The target is an SRCR (scavenger receptor cysteine-rich) domain of human lysyl oxidase homolog 3. The site is a patch of loops and a little helix, with exposed hydrophobic side chains next to charged ones.

Target sequence: VRIRPAVGWGRRPLPVTEGLVEVRLPDGWSQVCDKGWSAHNSHVVCGMLGFPSEKRVNAAFYRLLAQRQQHSFGLHGVACVGTEAHLSLCSLEFYRANDTARCPGGGPAVVSCV

Starting minibinder, 65 residues: MKELSKEELKKFFEQKEHLLALAAESGGPPPDEVLRANDENFKKKFGLTDEELEENKEYWKKLNQ

Nothing here was measured: every structure and every effect on binding came from computational prediction.

In the starting model, binder helix 1 gathered Q15, H18, L19 and L22 around target F94, with Q15 also hydrogen bonding to the backbone of target L92. Binder P29 in the loop and E33 and A37 in helix 2 covered target L89, while binder K11 and K45 formed salt bridges with target E93. Each design was made from the running best and compared with it.

The first design, K16I with L20R and P30D, ranked about the same as the start. None of these positions touched the target consistently before or after, which probably explains the indifference. Elsewhere, binder E25 took over from S26 in hydrogen bonding to the backbone of target V1. The mutations were not kept.

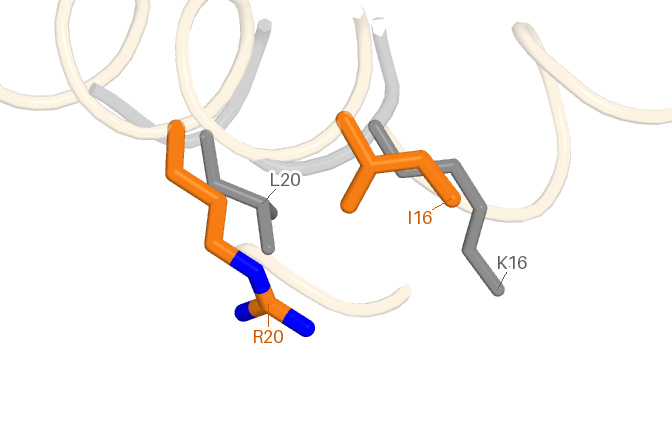
K16I and L20R, with old side chains in gray and new ones in orange; target residues, blue in close-ups, are too distant to appear here. In every panel, a dashed line is a polar contact in that particular model; the description keeps to bonds found in a majority of the models.

E33I left predicted affinity essentially unchanged and was also dropped. The glutamate in helix 2 had rested against target L89, whereas isoleucine only grazed it. A hydrophobic residue beside a leucine sounds attractive, but this shorter, branched side chain apparently lacked the reach to benefit.

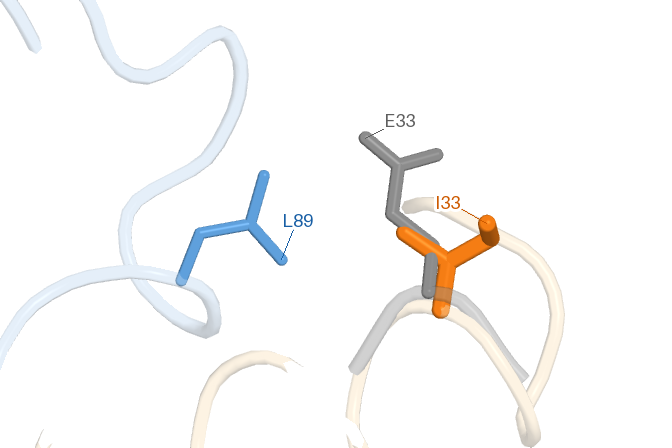
E33I beside target L89.

The combination of A23T, E33F and K45Y was predicted to bind far worse. Originally, binder A23 lay just within reach of target H86 and S88, E33 touched target L89, and K45 paired with target E93. The mutant could not be placed reliably, so its contacts are unknown. Losing the salt bridge or crowding position 23 could each have contributed.

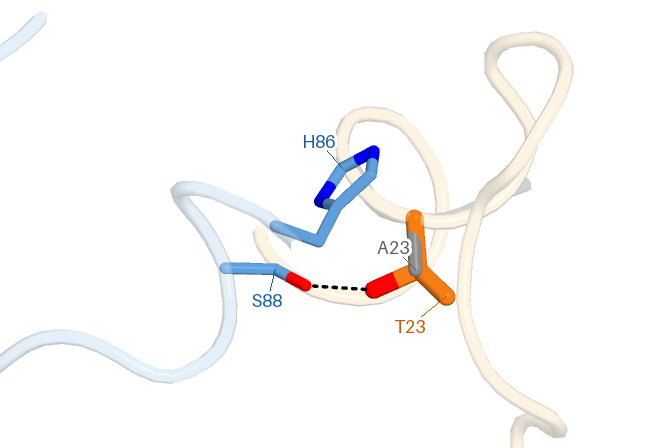
A23T with target H86 and S88.

A23L, E33V and A37W together gave a large predicted loss. Again the model found no trustworthy binding arrangement. Both alanines had faced the target's H86 to L89 stretch, with A37 directly against L89, so larger residues may not have fitted. No single mutation can be blamed.

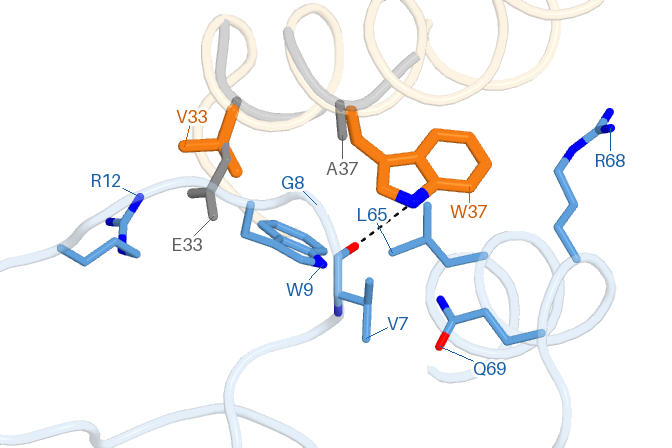
A37W and E33V, with the old binder overlaid on the new pose, near target V7, W9, R12 and L65.

In helix 1, K11H, Q15F and L22N ranked far worse as a set. The original residues had supplied a salt bridge to target E93, a hydrogen bond to the L92 backbone, and packing against S88 and F94. The new complex was too uncertain to interpret. Still, a phenylalanine side chain cannot replace that hydrogen bond, and asparagine is a poor substitute for leucine against an aromatic ring.

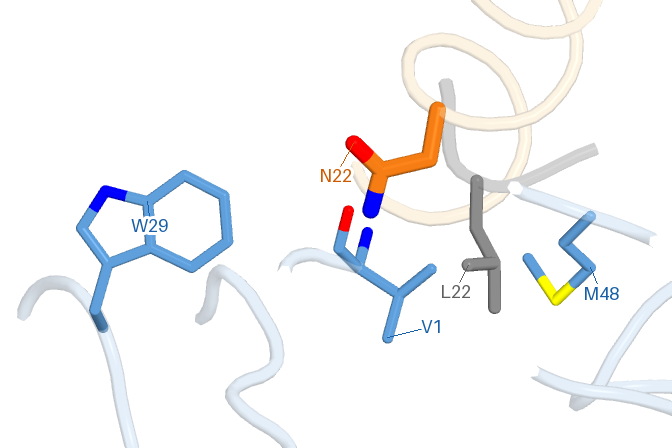
L22N, with the old binder overlaid on the new pose, near target V1, W29 and M48.

Predicted affinity was far lower with G28Q, E33W and V34I, and no dependable pose emerged. Binder G28 had brushed target H86, V34 had brushed S88 and L89, and E33 had leaned on L89. The loop may have needed glycine's flexibility, or the added bulk may have been too much. The starting design remained the running best.

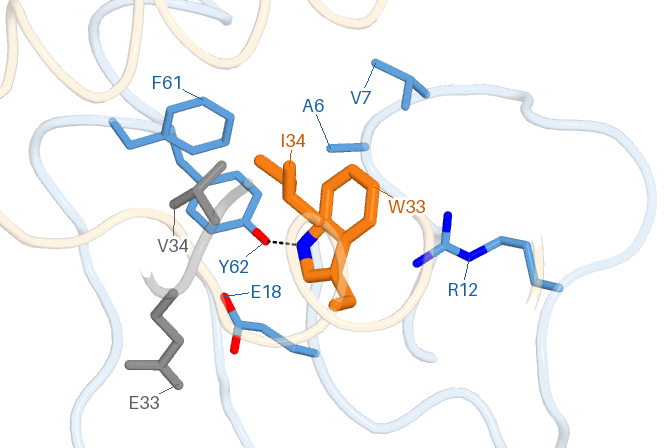
E33W and V34I, with the old binder overlaid on the new pose, near target V7, R12, F61 and Y62.

Q15N alone had a neutral predicted effect and was not retained. Although one methylene shorter, asparagine kept both the hydrogen bond to the target L92 backbone and the contact with F94. Either amide seemed able to do this job.

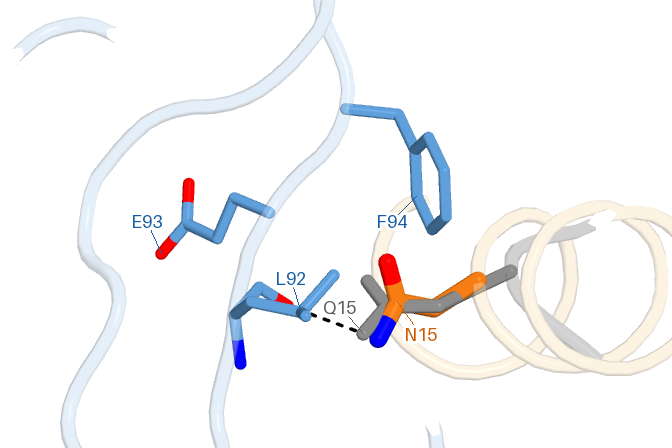
Q15N with target L92, E93 and F94.

Q15N combined with H18M and N41H was predicted to bind better and became the running best. Binder N15 now hydrogen bonded to the backbone of both L92 and F94 on the target. Where H18 had touched only target F94, M18 also reached L25 and P26, as suits a flexible, nonpolar side chain. In helix 2, H41 gave up the asparagine's bond to the target L89 backbone, stayed against S91, and gained packing and a hydrogen bond with E93. Since Q15N alone had been neutral, the gain probably required at least one of the other two mutations.

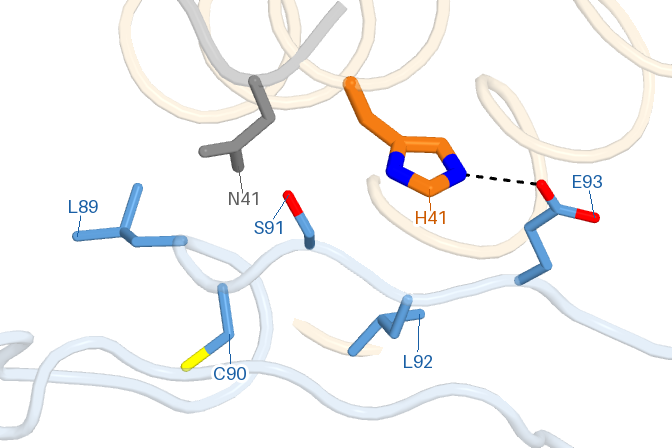
N41H beside target residues L89 through E93.

With M18P, the ranking hardly moved, so methionine stayed. Proline kept the contact with target F94 but lost L25 and P26, while binder E25 gained a salt bridge to target R24. That may have compensated, or methionine's extra reach may have mattered less than it appeared. Proline usually disrupts helices, and the contacts do not explain why it was tolerated.

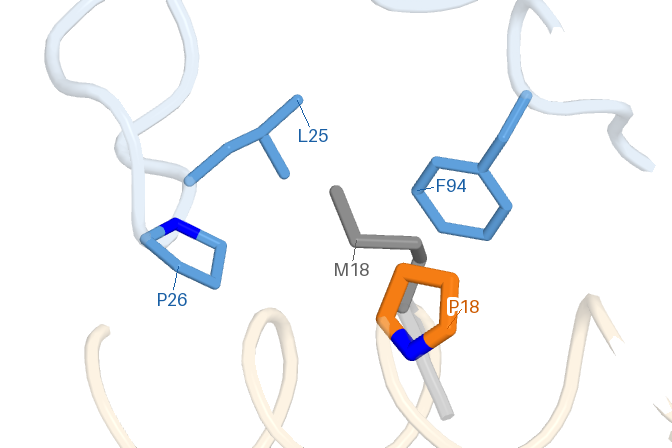
M18P with target L25, P26 and F94.

K10E, L19A and Y59R produced a predicted gain, and all three were carried forward. Binder K10 had put a positive charge near target R96, and E10 turned that repulsion into a salt bridge, although binder E7 lost its own bridge to R96 in this model. A19 still touched target F94 but gave up leucine's contacts with S88 and L92. Position 59, in helix 3, made no lasting target contact in either form. The charge reversal is the most plausible cause, but it was not tested alone.

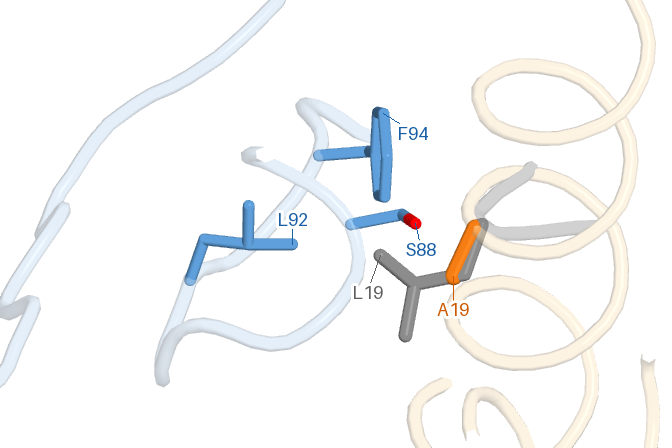
L19A with target S88, L92 and F94.

K11H on its own ranked slightly better and joined the running best. Lysine had made a salt bridge with target E93 and a hydrogen bond to the F94 backbone. Histidine instead hydrogen bonded to E93 and remained against target R96, while binder H41 added a hydrogen bond to target S91. A mostly neutral ring may suit a position between an acid and an arginine. This also suggests that K11H was not the main problem in its earlier combination with Q15F and L22N, though the background differed.

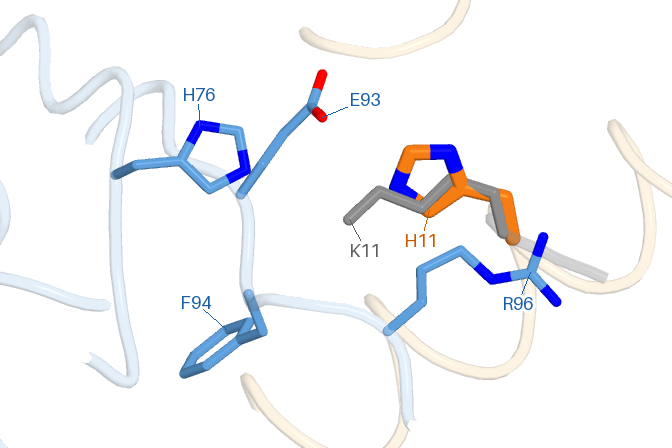
K11H among target H76, E93, F94 and R96.

The predicted effect of H11K, N38Q and K62R was negative, and they were discarded. K11 recovered the salt bridge to target E93 but did not pack against R96. In helix 2, Q38 made new hydrogen bonds to the backbone of target S88 and C90, while position 62 stayed out of the interface. Meanwhile, binder M18 lost target P26, A19 lost F94, and H41 lost its bond to S91. The result fits a modest preference for H11 and shows that new hydrogen bonds need not improve a design.

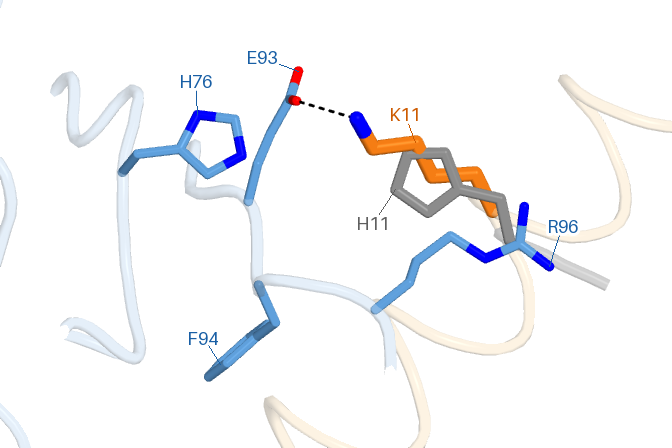
H11K among target H76, E93, F94 and R96.

A design carrying N15Q, M18E and E55K was predicted to bind far worse. Q15 preserved both backbone hydrogen bonds, and position 55 had no stable target contact either way. E18 held on to target F94 but lost L25 and P26, and binder E10 and E14 both lost their salt bridges to target R96. Proline had shed the same L25 and P26 contacts without penalty, so the likelier problem was placing a charge against a hydrophobic patch.

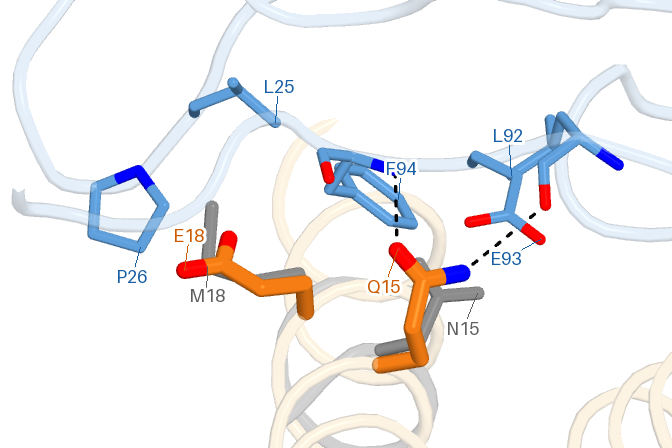
N15Q and M18E with target L25, P26, L92, E93 and F94.

N15M, A37K and H41N brought a large predicted loss, leaving the running best unchanged. M15 touched target F94 but no longer bonded to the backbone of L92 or F94. N41 lost histidine's hydrogen bonds to target S91 and E93 and only skimmed the surface. K37 lay against target L89 and C90, putting a long, charged residue where alanine had sufficed. The links from binder E10 to target R96 and from H11 to E93 also disappeared. Loss of this polar network is a reasonable explanation, though the three mutations cannot be separated.

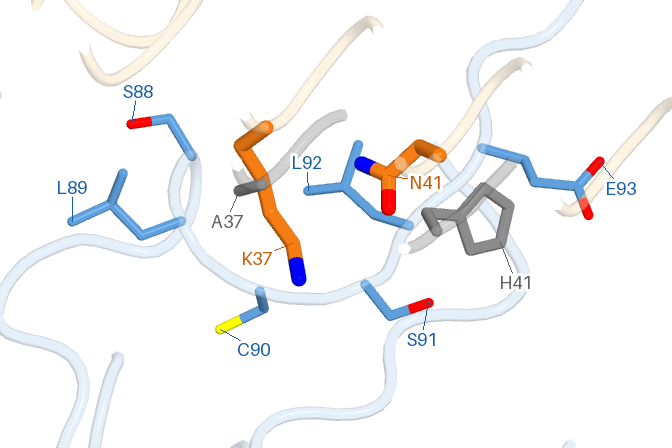
H41N and A37K along target residues S88 through E93.

The best design overall carried K10E, K11H, Q15N, H18M, L19A, N41H and Y59R. It ranked far better than the start, and its interface was predicted with moderate confidence.

Final sequence: MKELSKEELEHFFENKEMALALAAESGGPPPDEVLRANDEHFKKKFGLTDEELEENKERWKKLNQ

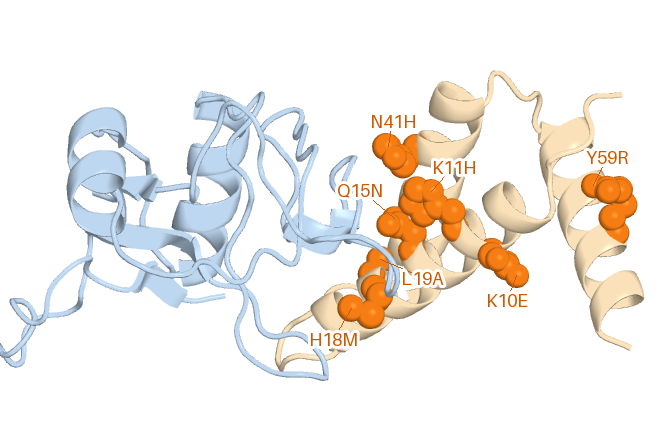
The whole final complex, with the target in pale blue, the binder in pale orange and side chains that differ from the start as orange spheres.

For this target, the predictions favored nonpolar cover over F94 and nearby V23, L25 and P26, supplied by binder M18, A19, A21 and L22. Beside that patch, they favored an amide at binder position 15 to bond with the target's L92 and F94 backbone. Target E93 was best served by binder H11, H41 and K45, and target R96 by glutamates at binder positions 7, 10 and 14. Around target S88 and L89, the favored binder surface was compact: P29, V34 and A37.

The things to avoid are less certain, because they came from combined mutations. Designs ranked far worse when they included an acid at binder position 18, a polar residue at 22, a hydrophobic residue at 15, tyrosine in place of K45, or larger side chains at 23, 28 or 37.